The target is a thioesterase from Pseudomonadota, possibly one domain of it: MAGLRIYETAILPEWIDYNGHLRDAYYTLIVSLASDALMDRLHLDAAYRKRTSCTLYTVEMHIHYLDEVKATDTALVGVRIVGADHKRIHAAFEILRAGHTGAAAVAEVMLLHVRQQGETAASVPFPPEVQAAIAQLEAETAGLSAAGPPSRRLELSSAPRSS

The starting antibody Fv, with heavy (H:) and light (L:) chains each numbered sequentially and target residues left unprefixed, is: VH: QVQLQQSGAELARPGASVKLSCKATGYTFTSSQIQWVKQRPGQGMEWIGAIIPLQDITRYTQKFKGKATLTADKSSSTAFMQLRSLASEDSAVYYCARQNFFGFYVTLDYWGQGTTLTVSS VL: QAVVTQESALTTSPGETVTLTCRSSTGIPIANLTVNWVQEKPDHLFTGLIGGISNRVPGVPARFSGSLIGDKAALTITGAQTEDEAIYFCALLFDDHWVFGGGTKLTVL

Here is the predicted structure of the unmutated complex.
Amino acid sequence: MAGLRIYETAILPEWIDYNGHLRDAYYTLIVSLASDALMDRLHLDAAYRKRTSCTLYTVEMHIHYLDEVKATDTALVGVRIVGADHKRIHAAFEILRAGHTGAAAVAEVMLLHVRQQGETAASVPFPPEVQAAIAQLEAETAGLSAAGPPSRRLELSSAPRSS
Amino acid sequence: QVQLQQSGAELARPGASVKLSCKATGYTFTSSQIQWVKQRPGQGMEWIGAIIPLQDITRYTQKFKGKATLTADKSSSTAFMQLRSLASEDSAVYYCARQNFFGFYVTLDYWGQGTTLTVSS
Amino acid sequence: QAVVTQESALTTSPGETVTLTCRSSTGIPIANLTVNWVQEKPDHLFTGLIGGISNRVPGVPARFSGSLIGDKAALTITGAQTEDEAIYFCALLFDDHWVFGGGTKLTVL
């Protein structure tokens, strides 16, 4: 396991394609729901959002699909804080299937702290309480290895299709 | 307040069938799974299977395929387990338990009070 | 078939810290499963304590905590109380099915 367990879910039937496998879009939904769980852990919960009009925006996501997820599986999601600054969190997620070894997917996400004002939003620094929570989680997940391939630019390689 | 209310004690003869019920109140029944568990004295707890009431999807451990049938009635918020071909080893306390469907963690949070089944010769 | 092993019995005193453990017989690391802890009090009164390895069910006292220790899941009661005398089951989720341990009888004297 390459992170702190932050989110767990059964696989909903509507997430399954006609082959009986989790559709690619729903891996990203699972990461997004895990990001909500991360926000709650970092004190960026519903009460915080109402009180401050602040939230996290996902500004970039990179995901690698490594194995199939089936309707009978349970998804277990770990998170690692790769880094953070005064207004951003770089998080890495690993999706496991309960009772299996190896990740079914790995993702990196850049999260930006914003204050919403009407139809606009502006990036703003994290308050000290949230910065402390981020630092604590980063320390707790320090030294954990990446569970899958690093993000890279997509390209066709000179080593074509092989089984 | 979430509650799972199970049906009362059952006395049955070998070879008969029995249908146990588990009525859910205090939450949206279709927002969870119902797990079924068998407990015999001194033998711990044995998972039988589960039902997802929203989609009427069931799962069973291999030992209970053909023995147990799980159903749910969404209109009454009640899950059922039918046990067939009863034998003495089916004498036990049977529990239903809720597994949350939404939330951040998979949790067996609320349990029924159990139904005692006695299969007498 | 997976076997989940727990201590059969433990004794503690009010105010003490006690840790119950839970181990799987499979080669699947405990960190690749999810863990629940369930309390049985007299007359078949079952309540969920911990889900997702370490997440307390709402309303569960803060003295209960869950963790992983090596190849085991652990339930720690910090400052045990007399009402904590009960049987504690761990449940491990393998793919789509639960496997329960034999239960630990905790006595608080």

All structures and binding effects here are computed predictions, not measurements.

The first design carries H:F104I and is predicted to bind far worse than the starting antibody. In CDR-H3, the phenylalanine rests against Y7, D36, A37 and D40, bridging a target strand and helix, while its backbone hydrogen-bonds to that of E8. With isoleucine, the antibody cannot be placed reliably. Hydrophobicity alone seems insufficient, perhaps because a short, branched side chain cannot span the same surface as a ring.

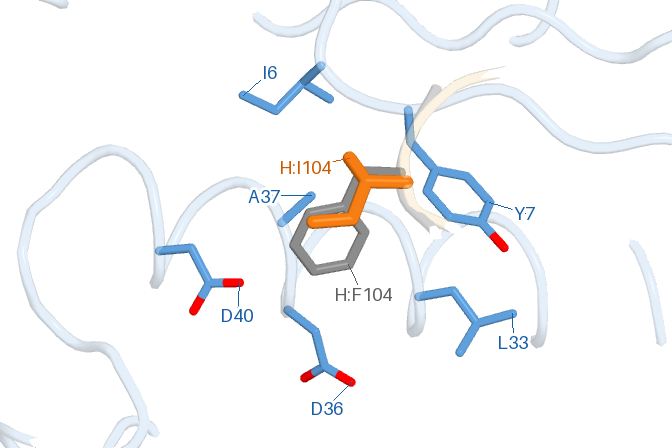
H:F104I near Y7, D36, A37 and D40, with the old side chain in gray, the new one in orange and target residues in blue. The close-ups each come from a single predicted structure, whose polar contacts are dashed; a bond that most other predictions lack is treated as absent in the text.

H:Q55N leaves predicted binding about the same. Asparagine is one methylene shorter than glutamine, yet it still lies against P13 from CDR-H2, so the extra length appears unnecessary. A new hydrogen bond between L:D95 and H100 brings no evident benefit, and the starting antibody remains the working design.

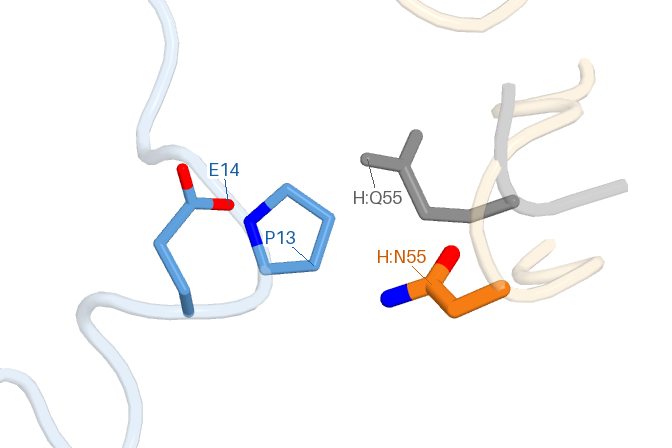
H:Q55N beside P13 and E14.

With L:L93V, predicted binding is much weaker. The CDR-L3 leucine sits against T74, whereas the shorter valine only grazes T74, A98 and G99. Although H:V106 and L:D96 gain contacts, H:F104 loses D36, A37 and its backbone bond to E8. The leucine may therefore help seat the whole antibody, including the neighboring heavy-chain loop.

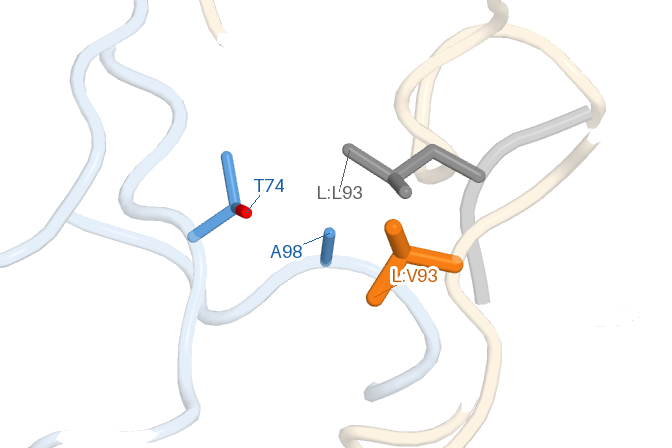
L:L93V with T74 and A98.

The H:F104D design underperforms badly in silico. Aspartate keeps only the contact with Y7, giving up the helix and the backbone bond to E8. It offers little surface for packing and brings a negative charge toward D36 and D40, both plausible penalties.

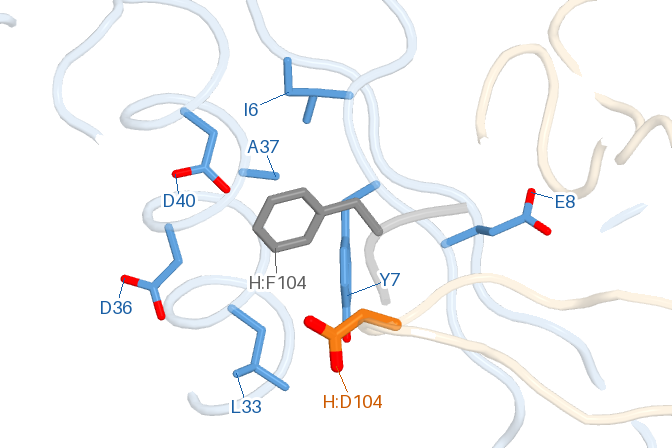
H:F104D amid Y7, E8, D36, A37 and D40.

L:L93S is predicted to diminish binding sharply. Serine replaces the leucine that contacts T74, and no dependable binding arrangement emerges. As with valine, the likely problem is a loss of nonpolar bulk and reach.

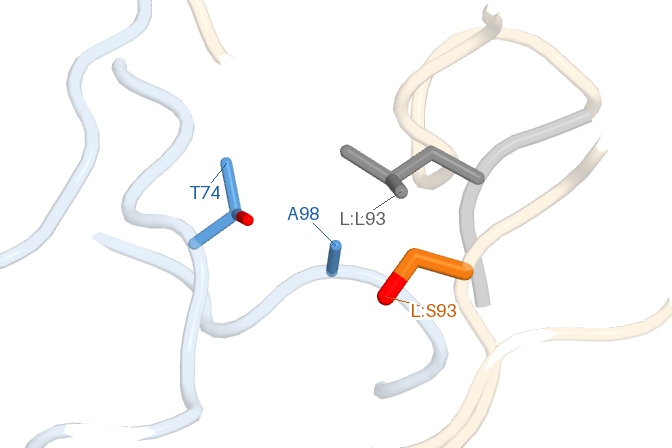
L:L93S next to T74 and A98.

By the score, L:P29T is inferior to the working design. This CDR-L1 proline just brushes T101, and threonine makes no consistent target contact. So small a change in contacts hardly explains the result. Proline restricts its own backbone, however, and may help shape the loop for neighbors such as L:N32, which hydrogen-bonds to the backbones of G99 and H100.

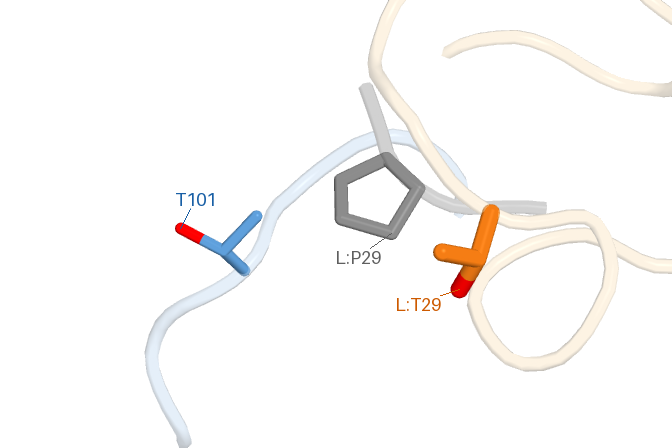
L:P29T near T101.

Predicted binding is far weaker with H:I57D. The CDR-H2 isoleucine has no persistent target contact in the working design, yet the aspartate variant yields no trustworthy complex. The contacts do not account for this, though a charge in place of a nonpolar group could disturb the loop near P13.

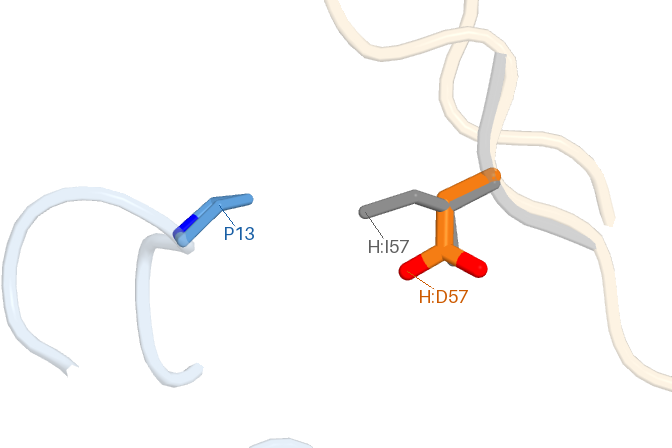
H:I57D near P13, with the variant superimposed on the earlier design's pose.

H:F104Y is predicted to boost binding. Tyrosine preserves the ring's contacts with Y7, D36, A37 and D40, as well as the backbone bond to E8, and adds a hydrogen bond to D40. Its hydroxyl suits a site bordered by a carboxylate, which probably explains the gain. Elsewhere, L:T34 comes into contact with L76. This becomes the working design.

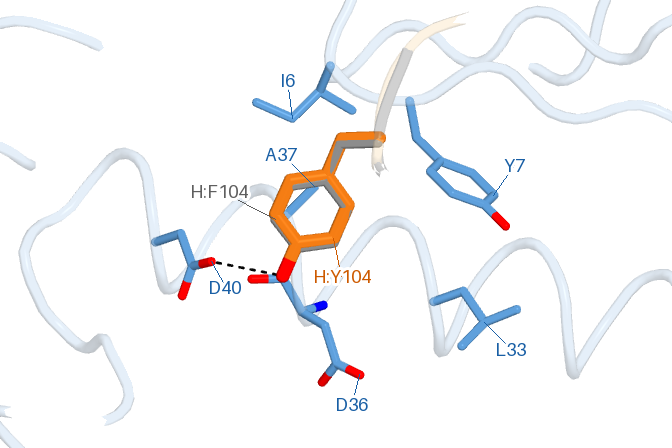
H:F104Y among Y7, D36, A37 and D40.

Adding H:Y105K gives a design that is predicted to bind much worse. This CDR-H3 tyrosine lies along R5, I6 and E8 and hydrogen-bonds to the backbones of R5 and I6. With lysine, the antibody's placement becomes uncertain. A positive charge might look attractive beside E8, but R5 is also close, and a flexible chain is probably a poor substitute for a flat ring with a well-placed hydroxyl.

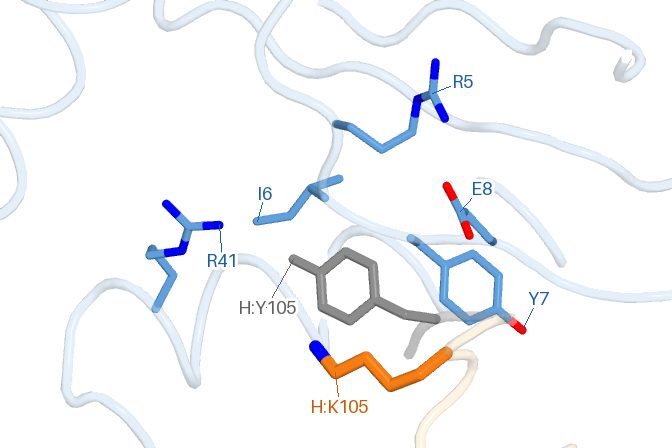
H:Y105K near R5, I6 and E8, with the variant superimposed on the earlier design's pose.

L:L93F is far inferior by the score. Leucine contacts both T74 and A98 in the working design, while the phenylalanine variant has no reliable modelled position on the target. The ring may be too bulky or rigid for this space. Since valine and serine also fare poorly, the position seems to need leucine's particular size and shape.

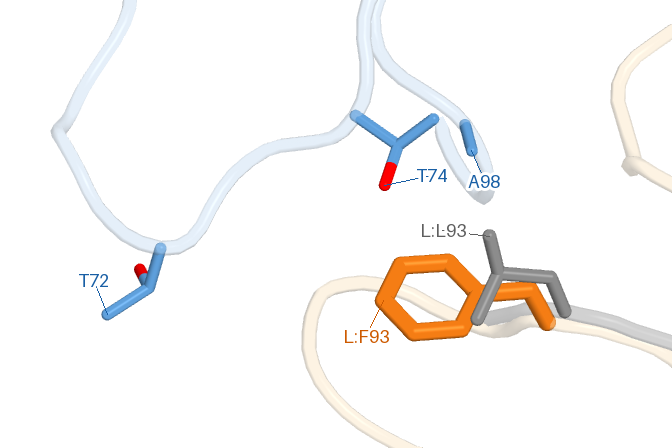
L:L93F with T72, T74 and A98.

The L:T34V design outperforms the working design in silico. Threonine in CDR-L1 hydrogen-bonds to E8 and touches both E8 and L76. Valine, nearly the same shape but with a methyl in place of the hydroxyl, keeps only the nonbonded contact with E8. The contacts alone do not explain the gain. One possibility is that the hydrogen bond did not repay the cost of removing water from the hydroxyl. The working design now carries H:F104Y/L:T34V.

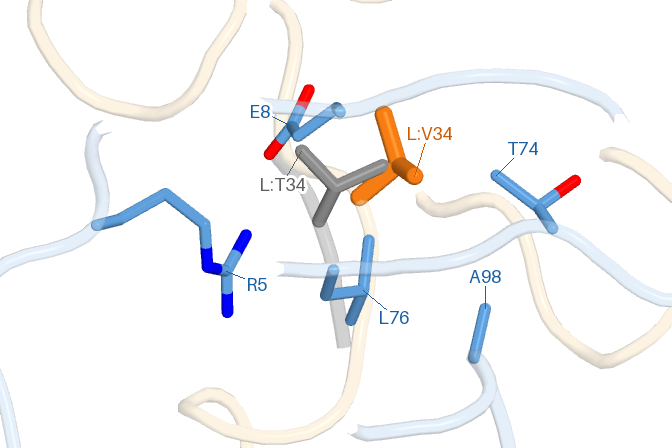
L:T34V beside E8, T74 and L76.

H:Y105I makes predicted binding much weaker. Isoleucine retains the E8 contact but loses R5, I6 and the hydrogen bond to the I6 backbone. Next door, H:Y104 loses D36, A37 and its backbone bond to E8, and a few new contacts elsewhere do not compensate. Together with the lysine result, this suggests that H:Y105 holds CDR-H3 against the strand, although neither mutation separates the role of the ring from that of the hydroxyl.

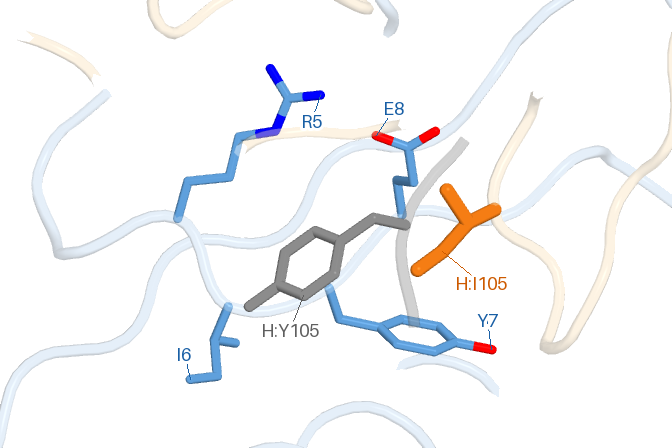
H:Y105I along R5, I6, Y7 and E8.

The design with H:Y104L is predicted to bind far worse. Leucine still meets Y7 and keeps the backbone bond to E8, but all contact with D36, A37 and D40 disappears. H:Y105 also lets go of I6, and L:V34 of E8, despite some gains for H:R59 and L:N32. Of the residues tried at this position, only phenylalanine and tyrosine are seen to reach the helix, pointing to a need for an aromatic ring.

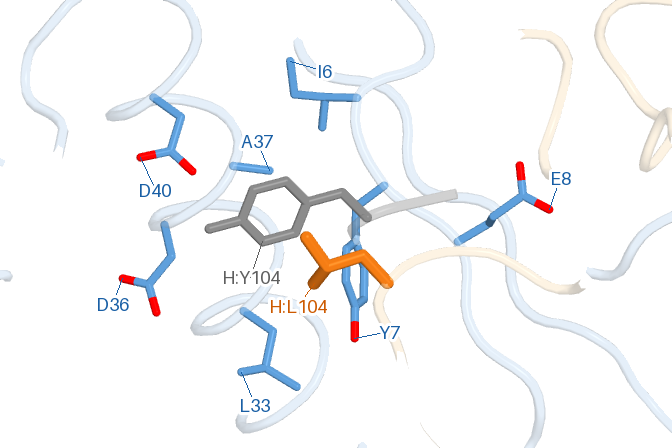
H:Y104L amid Y7, E8, D36, A37 and D40.

With L:A31Y, predicted binding is stronger. Alanine in CDR-L1 engages the target only through a hydrogen bond from its backbone to R5. Tyrosine keeps that bond, settles against A2, G3 and L96, and adds a hydrogen bond to the G3 backbone. The small target residues here likely leave room for a ring to cover surface that alanine cannot reach. The mutation joins the working design.

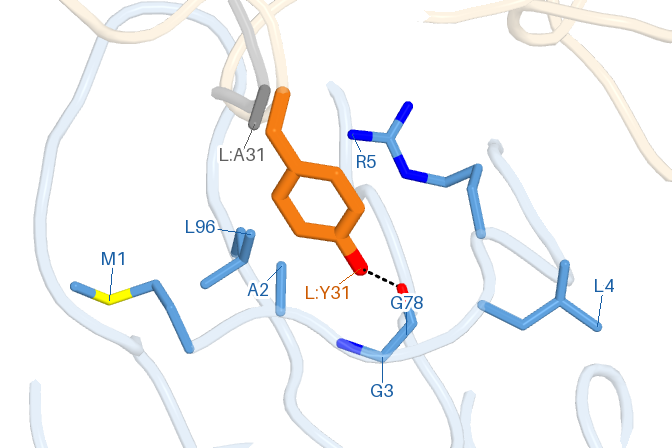
L:A31Y with A2, G3, R5 and L96.

L:F94Y performs about the same in silico. Both rings only skim A98 and G99 from CDR-L3, and the added hydroxyl finds no hydrogen-bond partner on the target, unlike the one at H:Y104. The mutation is not kept.

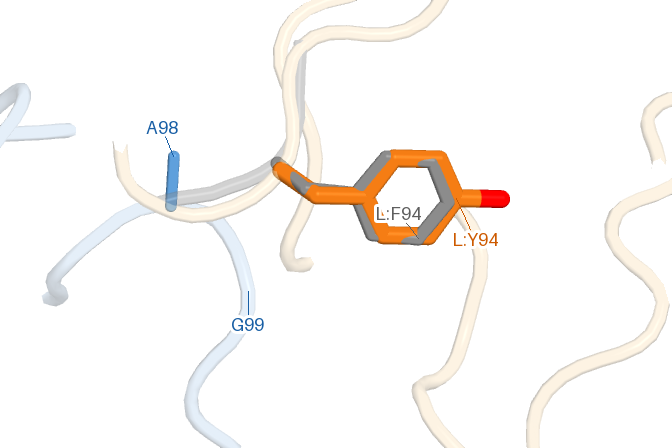
L:F94Y near A98 and G99.

The best design overall carries H:F104Y/L:A31Y/L:T34V. It has a confidently modelled interface and is predicted to bind far better than the starting antibody: VH: QVQLQQSGAELARPGASVKLSCKATGYTFTSSQIQWVKQRPGQGMEWIGAIIPLQDITRYTQKFKGKATLTADKSSSTAFMQLRSLASEDSAVYYCARQNFFGYYVTLDYWGQGTTLTVSS VL: QAVVTQESALTTSPGETVTLTCRSSTGIPIYNLVVNWVQEKPDHLFTGLIGGISNRVPGVPARFSGSLIGDKAALTITGAQTEDEAIYFCALLFDDHWVFGGGTKLTVL

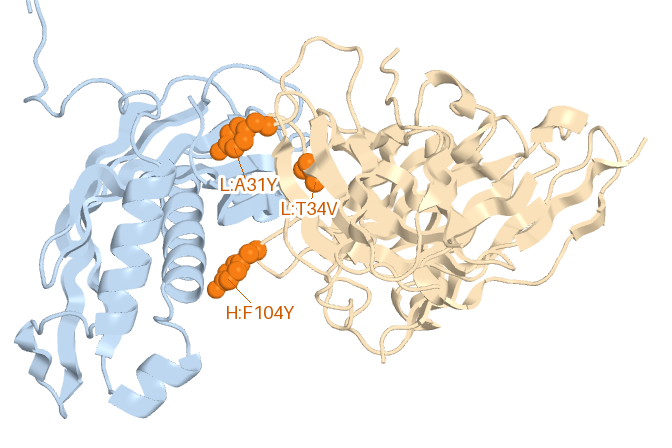
The whole final complex, with the target in pale blue, the antibody in pale orange and side chains that differ from the start as orange spheres.

For this target, the predictions favor a binder that grips the strand around R5 to E8 with backbone hydrogen bonds and well-fitted aromatic rings. H:104 needs a ring spanning Y7 and the helix at D36, A37 and D40, preferably tyrosine to bond with D40. H:105 favors tyrosine along R5, I6 and E8, and L:31 favors tyrosine against A2, G3 and L96. L:93 prefers leucine at T74, while L:34 does better with valine than threonine beside E8. H:I57, which touches P13 in the final model, and L:P29 are best retained, whereas H:55 and L:94 tolerate the conservative changes tried. The predictions argue against aliphatic or charged replacements for the rings at H:104 and H:105, a smaller or bulkier side chain at L:93, and a negative charge at H:57.